# Design review: a nanobody against chicken RecQ-mediated genome instability protein 2

The target is RecQ-mediated genome instability protein 2 from Gallus gallus.

Target sequence: MAGEAASPPLKVLAAQLRAAGRGAGGTWRLSRTETGRAPLCLRAVWMQGTVLQVERGGGGSARLRDGSGHFTVLGVEDVPRGRPCLSAGKYVMVMGMVRACSPEPVLRAIKMTDLSENPVHEEMWGLEVEELHRVIP

Starting nanobody, numbered sequentially along the chain: QLQLVESGGGLVQAGGSLRLSCTASGSTGAMGWFRQGPGKEREFVAVITSSGDYTYYVDSVKGRFTISRDNAKNTLYLQMNSLKSEDTAVYYCAATLWIEGLPKAYWGKGTRVTVSS

Predicted starting complex, target first:
């Protein structure tokens, strides 16, 4: 378990969360039957996306999109060092806890970082998600 | 600090081929090629995952360029075939590395490719 991979939050896309099913005990699960692998449990996740709009107050929220769909992030004003992320057009990474999956995924933010200065991150994200999902037993 | 060094650029006739290399000073995560043509912004060309198993290309180079990596040598490649004048640019190697739970990106200094008609 390397530093970036030590029992880490799962990398996911918005469409994957939106399609999640309920597992035993009321948890969300991501099916991998198309590759013959066991479902993944969805609790803590990493997501990336472009900020579309920000609503202030009450801990704040932001609506984001990745290449697969939209998601909402709650508590964005409470995240340390998250303020540079809070404007439309920024490409950001969020680590958070899944609060809802449909009709649109919702996370509560724990970490946020602005990745806008480097287009490498956006170009890599879908491939990083795919690679991780294939290596998890 | 991770360092990336590109090589293999040069002058080539349209329709020709070049192979670019990028050697990293240590292990990396995902790697890619970007380019900046005269008077243009830097644009994405191709990326490859840390394993080398997954790749993605900008539409304008699909079928002509192949990205690959040799992790034993910490080296990224770009095989460029059927070169066009539009491919003239400085080509930059990029790599990511997750440090303390956050991704960081690194760039090389670039290698110039000139495609003459």
């Amino acid at each position: 378990m390397a530093g970036e991979a030590a029992s880490p939050p799962l990398k996911v896309l918005a469409a994957q969360l939106r399609a999640a099913g309920r597992g035993a005990g009321g948890t969300w699960r991501l099916s991998r039957t198309e590759t013959g692998r066991a479902p993944l449990c969805l609790r803590a996740v990493w997501m990336q996306g472009t900020v579309l709009q920000v609503e202030r107050g009450g801990g704040g929220s932001a609506r984001l999109r990745d290449g697969s769909g939209h998601f909402t992030v709650l508590g964005v004003e409470d995240v340390p060092r998250g303020r540079p992320c809070l404007s439309a057009g920024k490409y950001v990474m969020v680590m958070g806890m899944v609060r809802a999956c449909s009709p649109e995924p919702v996370l509560r933010a724990i970490k946020m970082t602005d990745l806008s200065e480097n287009p490498v991150h956006e170009e890599m994200w879908g491939l990083e998600v795919e690679e991780l999902h294939r290596v998890i037993p | 600090q991770l360092q990336l060094v590109e090589s293999g650029g040069g002058l080539v006739q349209a329709g020709g081929s070049l192979r670019l290399s990028c050697t990293a000073s240590g292990s990396t995560g995902a790697m890619g090629w970007f380019r900046q043509g005269p008077g243009k912004e830097r644009e994405f060309v191709a990326v490859i995952t840390s394993s080398g198993d997954y790749t993605y290309y900008v539409d304008s180079v699909k079928g002509r360029f192949t990205i690959s990596r040799d992790n034993a040598k910490n080296t990224l490649y770009l095989q460029m075939n059927s070169l066009k004048s539009e491919d003239t640019a400085v080509y930059y190697c990029a790599a990511t590395l997750w440090i303390e739970g956050l991704p960081k990106a690194y760039w090389g200094k670039g290698t110039r490719v000139t495609v003459s008609s």

All structures and binding outcomes here are computed predictions, not laboratory measurements.

## The binder's loops along the helical face

In the T49H/S50K/S51Y variant, the binder's predicted hold on the target is far weaker. In the starting design, these small CDR2 residues each hydrogen-bond to E131 on a target helix. H49 and K50 still touch that glutamate but lose the bonds, and Y51 has no stable contact. A new salt bridge from binder D53 to target R134 does not compensate. The bulkier set probably fits poorly around E131, though no single change can be blamed.

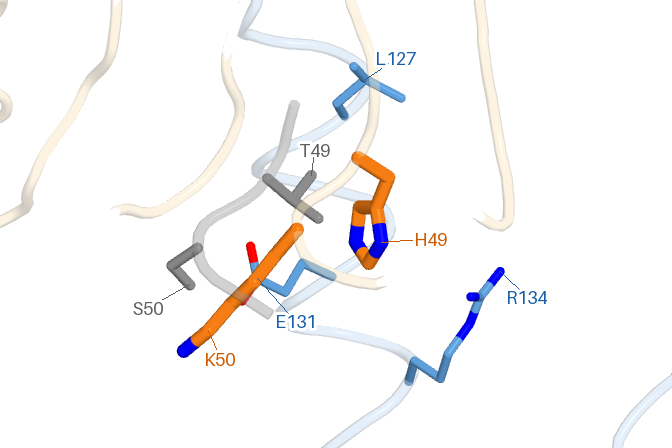
T49H and S50K beside target L127, E131 and R134, with old side chains gray, new ones orange and target residues blue. Throughout, dashed lines are the polar contacts of just the one model drawn; some don't hold up in repeat predictions, and the text doesn't count them.

If Y54H/P103L/K104L is built into the starting design, the target is expected to find it a looser partner. H54 keeps the hydrogen bond to target R134 but loses contact with E131. In CDR3, P103 sits against target M93, L115 and H121, while leucine there misses L115. Binder position 104 only grazes target H121 either way. Binder T49 also loses its bond to target E131, so the cost could arise in either loop.

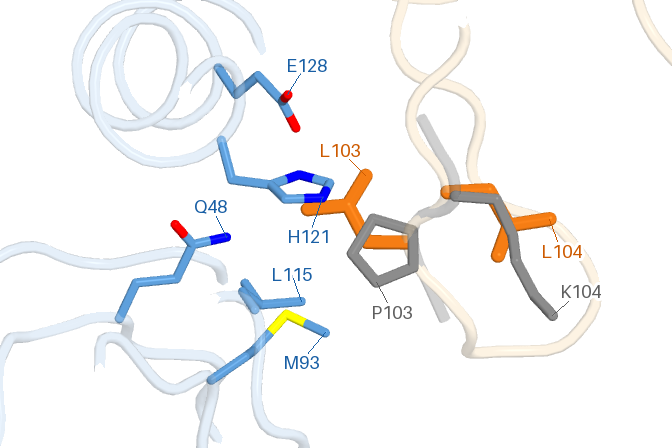
P103L and K104L with target M93, L115 and H121.

Flag on A30P/T96N/E100L: predicted affinity stays about the same. P30, in CDR1, adds target E128 to the M124 contact that alanine makes. N96 turns a marginal CDR3 position into a hydrogen-bond partner for target H121 and E128, while binder position 100 stays out of steady contact. Binder T49 loses its hold on target E131, which may offset the gains. The starting design remains the baseline.

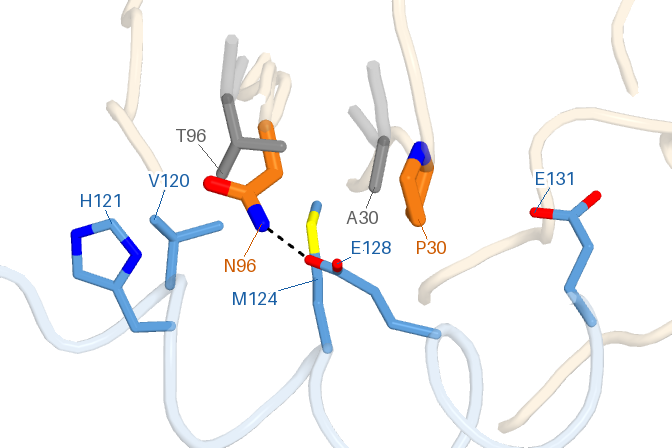
T96N and A30P with target H121, M124 and E128.

According to the prediction, A30P/Y54R/T96V makes the binder better at holding the target. R54 gives up tyrosine's hydrogen bond to target R134 and sits near that like charge, but forms a salt bridge with target E130. Neighbouring binder D53 now pairs with R134. V96 replaces threonine's hydroxyl with a methyl group and settles against target V120, H121 and M124, while P30 meets target E128. Charge pairing and nonpolar packing are both plausible contributors. This variant becomes the baseline.

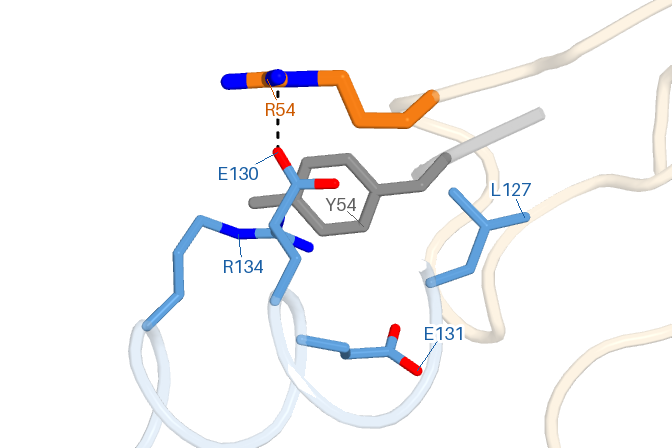
Y54R with target L127, E130, E131 and R134.

## The charged patches on strand and helix

Following L102D, the modelled complex shows improved binding. Leucine at this CDR3 position only brushes target M93 and T113. Aspartate forms salt bridges with target R81 and K111 and a hydrogen bond to T113, and binder S51 regains a bond to target E131. As a lone change, it earns the credit, probably because a short acidic side chain suits this basic, polar patch. D102 joins the baseline.

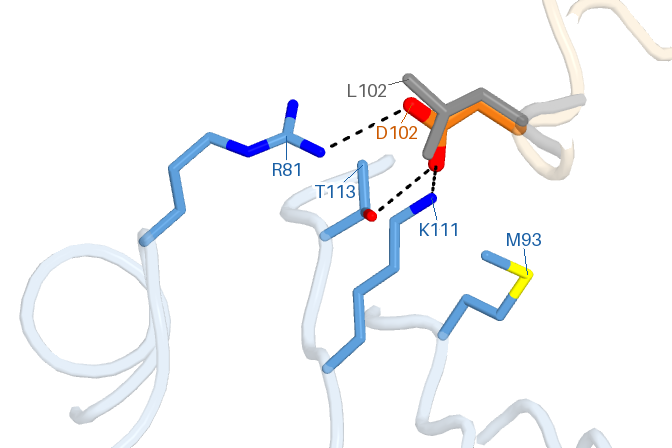
L102D with target R81, M93, K111 and T113.

Set against the baseline, the S50R variant is predicted to bind about the same. Arginine keeps the backbone hydrogen bond to target E131 and loses serine's side-chain bond. Binder Y56 gains contacts with target L127 and E130, while binder R54 loses its salt bridge. These exchanges appear to cancel, and the baseline keeps serine.

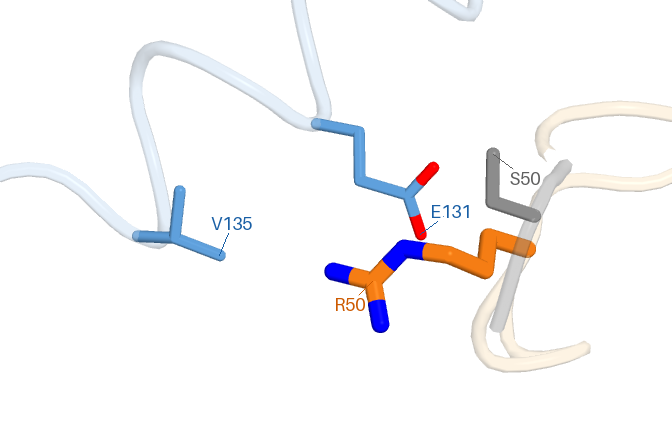
S50R with target E131 and V135.

In the R54Y/V96T/D102L variant, the computed hold on the target is far weaker. These reversions leave P30 as the only difference from the start. Y54 recovers its bond to target R134, but the salt bridges to target E130, R81 and K111 disappear, and T96 trades target H121 for M124. The loss agrees with the isolated benefit of D102, although the shares of binder positions 54 and 96 remain unresolved.

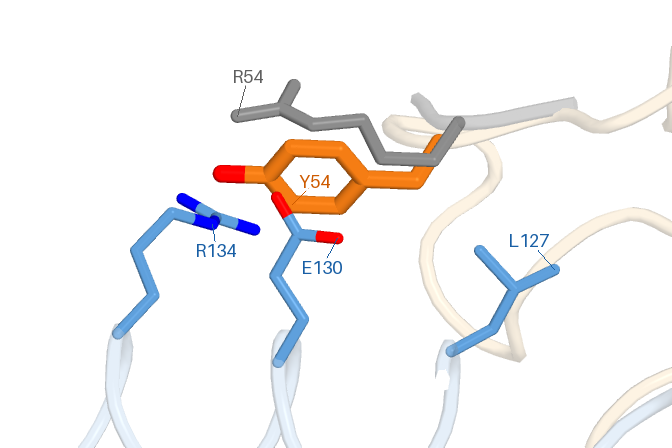
R54Y with target L127, E130 and R134.

With R54T/E100Q/P103M in the binder, the target is predicted to find it a much looser partner. T54 hydrogen-bonds to target R134 but loses E130, and binder D53 loses its salt bridge too. M103 keeps target M93 and reaches W125, leaving L115 and H121. Binder position 100 hardly meets target K111 before or after. Lost charge pairing and altered packing at 103 are therefore the likelier causes.

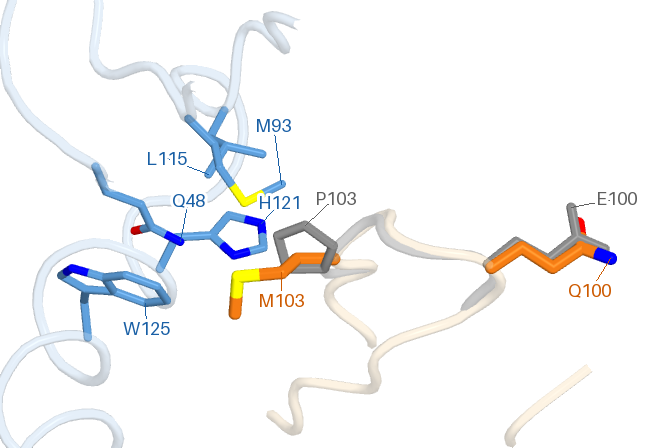
P103M and E100Q with target M93, L115, H121 and W125.

Flag on G52S: likely neutral for predicted affinity. The CDR2 glycine has no lasting target contact, whereas serine hydrogen-bonds to target R134. Binder D53 meanwhile loses its salt bridge to that arginine, so one polar interaction seems to replace another. The baseline is unchanged.

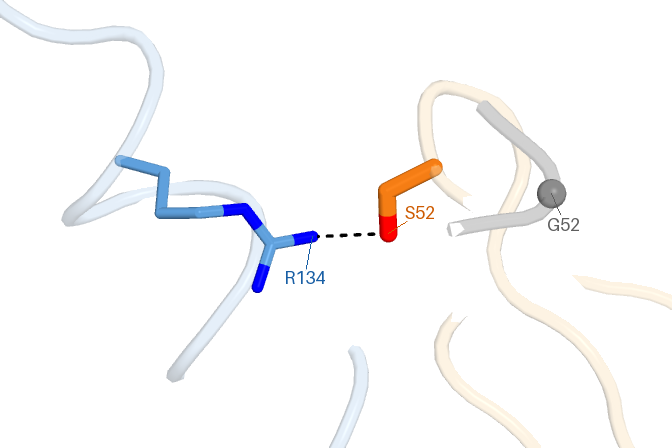
G52S near target R134, with the old binder laid onto the new pose.

## The nonpolar surface and its polar rim

According to the prediction, P103V makes the binder worse at holding the target. Valine meets the same target residues as proline, M93, L115 and H121, so its own contacts do not explain the result. Elsewhere, binder D102 loses its bond to target T113, and binder V96 and F34 lose target H121 and P119 respectively. Proline's ring may hold CDR3 in a shape that positions its neighbours.

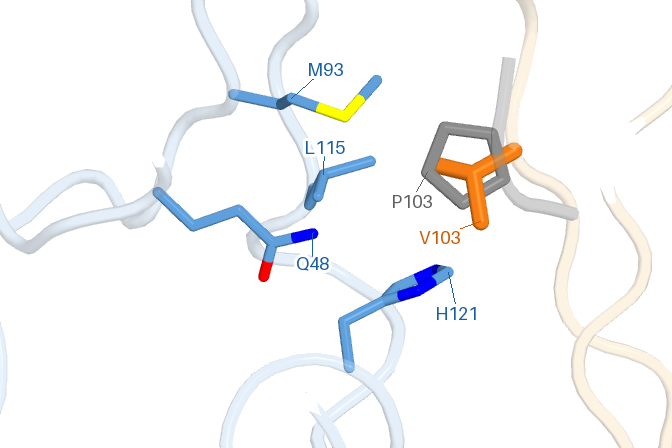
P103V with target Q48, M93, L115 and H121.

Following P30M/T49R/V96S, the modelled complex shows greatly impaired binding. M30 spreads further along the target helix, and R49 forms a salt bridge with target E131, though close to the positive R134. S96 bonds to target E128 but abandons V120 and H121. Binder framework residues F34 and F44 shift from target P119, V120 and E123 toward M124 and L127. This suggests that the new contacts come at the price of displacing the binder.

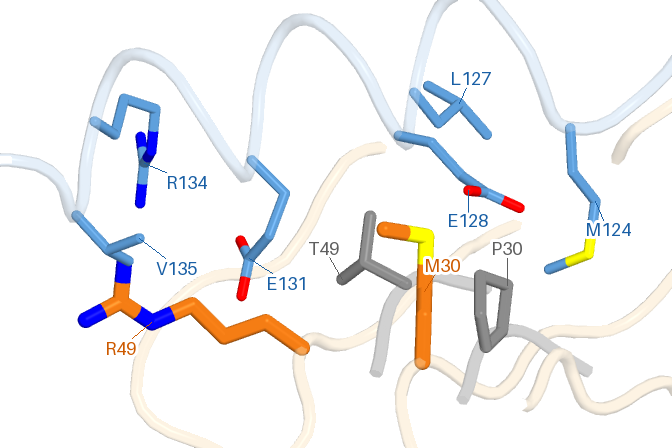
P30M and T49R with target M124, L127, E128, E131 and R134.

Compared with the baseline, the D53Q variant is expected to bind more weakly. Aspartate pairs with target R134 while lying near the like charge of target E131. Neutral glutamine removes both interactions and finds no steady partner, and some packing on target P119 and V120 also goes. The aspartate appears worth its nearby repulsion, at least when no new bond to R134 replaces it.

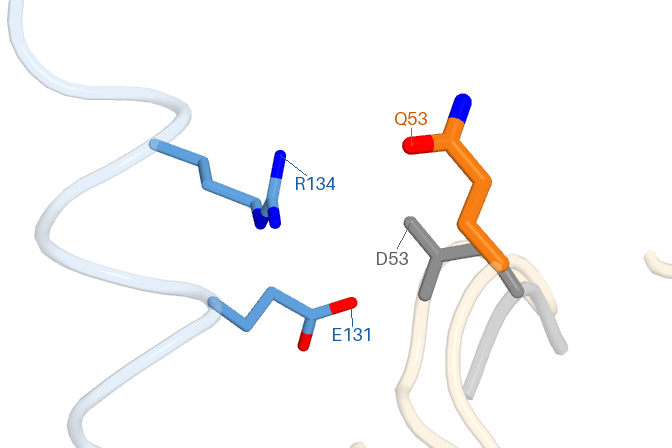
D53Q with target E131 and R134.

In the T49S/S50R/G52S variant, the binder's predicted hold is slightly stronger. S49 keeps the contact with target L127, R50 keeps only the backbone bond to target E131, and S52 has no stable contact. Binder S51 switches its hydrogen bonding from target E131 to R134, and binder P30 moves from target M124 toward L127 and E131. S50R and G52S are each neutral alone, so the small gain may come from T49S or from the combination. All three enter the baseline.

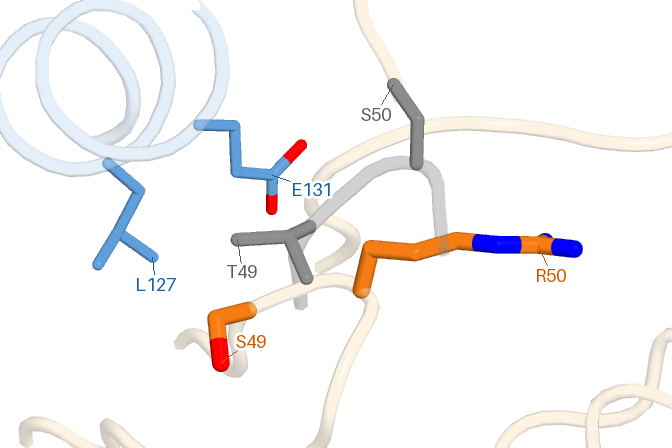
T49S and S50R with target L127 and E131.

If R54Y/V96T/D102L is introduced into this new baseline, the target is expected to find it a looser partner. The salt bridges from binder R54 to target E130 and from binder D102 to target K111 vanish. T96 gains a bond to target E128 but loses H121. The penalty is smaller than for the same reversions earlier, perhaps because binder S49 and S51 pick up bonds to target E131.

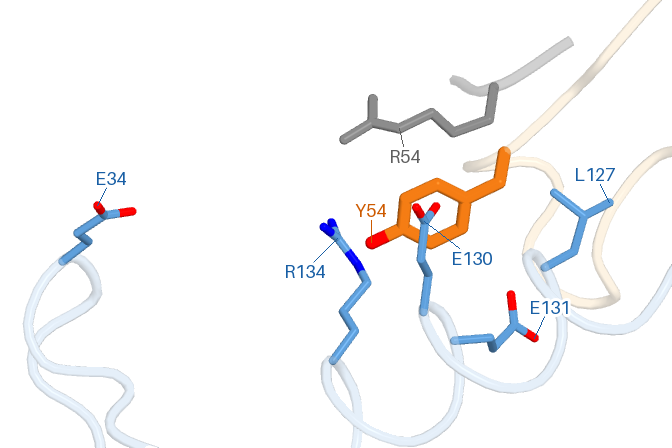
R54Y with target L127, E130, E131 and R134.

Flag on Y56M/V96Y/K104Y: a large predicted loss of affinity. M56 loses tyrosine's contact with target L127, and Y104 makes no lasting contact. Y96 hydrogen-bonds to target Q48 and H121 and reaches M124 and E128, but leaves V120. Binder S49 also loses target L127. A large ring at 96 may disturb the fit, but its effect cannot be separated from the lost packing around L127.

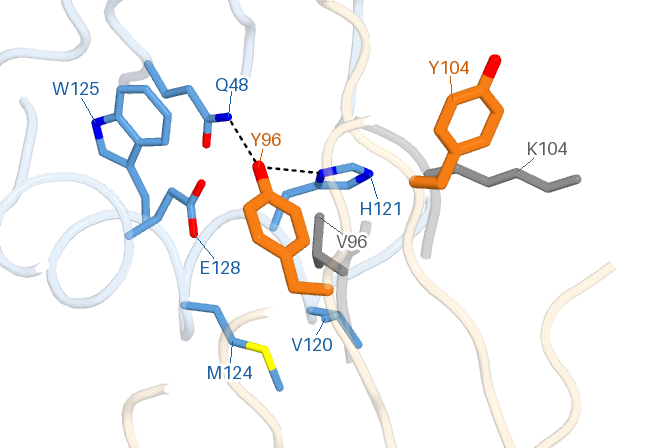
V96Y and K104Y with target Q48, V120, H121, M124 and E128.

## The interface as a whole

The best design carries A30P/T49S/S50R/G52S/Y54R/T96V/L102D. It is predicted to bind far better than the start, and its interface is modelled with confidence.

Final sequence: QLQLVESGGGLVQAGGSLRLSCTASGSTGPMGWFRQGPGKEREFVAVISRSSDRTYYVDSVKGRFTISRDNAKNTLYLQMNSLKSEDTAVYYCAAVLWIEGDPKAYWGKGTRVTVSS

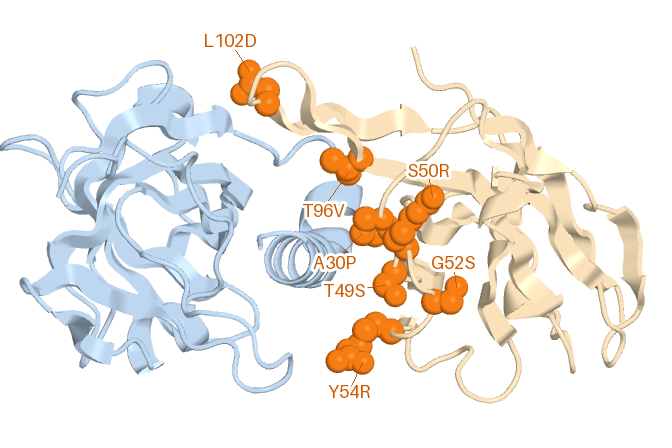
The final complex, with the target pale blue, the binder pale orange and side chains that differ from the start as orange spheres.

The predictions favor a nonpolar centre flanked by matched charges. Binder F34, F44, V47, A94 and W107 cover the target's helical face from P119 to L127, while binder W98 rests against target K11, W46, M93 and W125. None of these binder positions is varied, so their best side chains are unknown. Beside them, the preferred choices are proline at 103 and a compact nonpolar residue at 96, although valine's support comes only from combined changes.

At the edges, the predictions favor aspartate at binder 102 for target K111 and at binder 53 for target R134, each supported by a single change. Arginine at binder 54 complements target E130, with less direct evidence. Small hydroxyl side chains appear to suit binder 49 and 51, while 50 tolerates arginine and 52 tolerates serine.

The predictions argue against replacing binder P103, removing those charges, or combining bulky residues across 49 to 51. They also advise caution with any change that buys new polar bonds by giving up packing on target V120 or L127.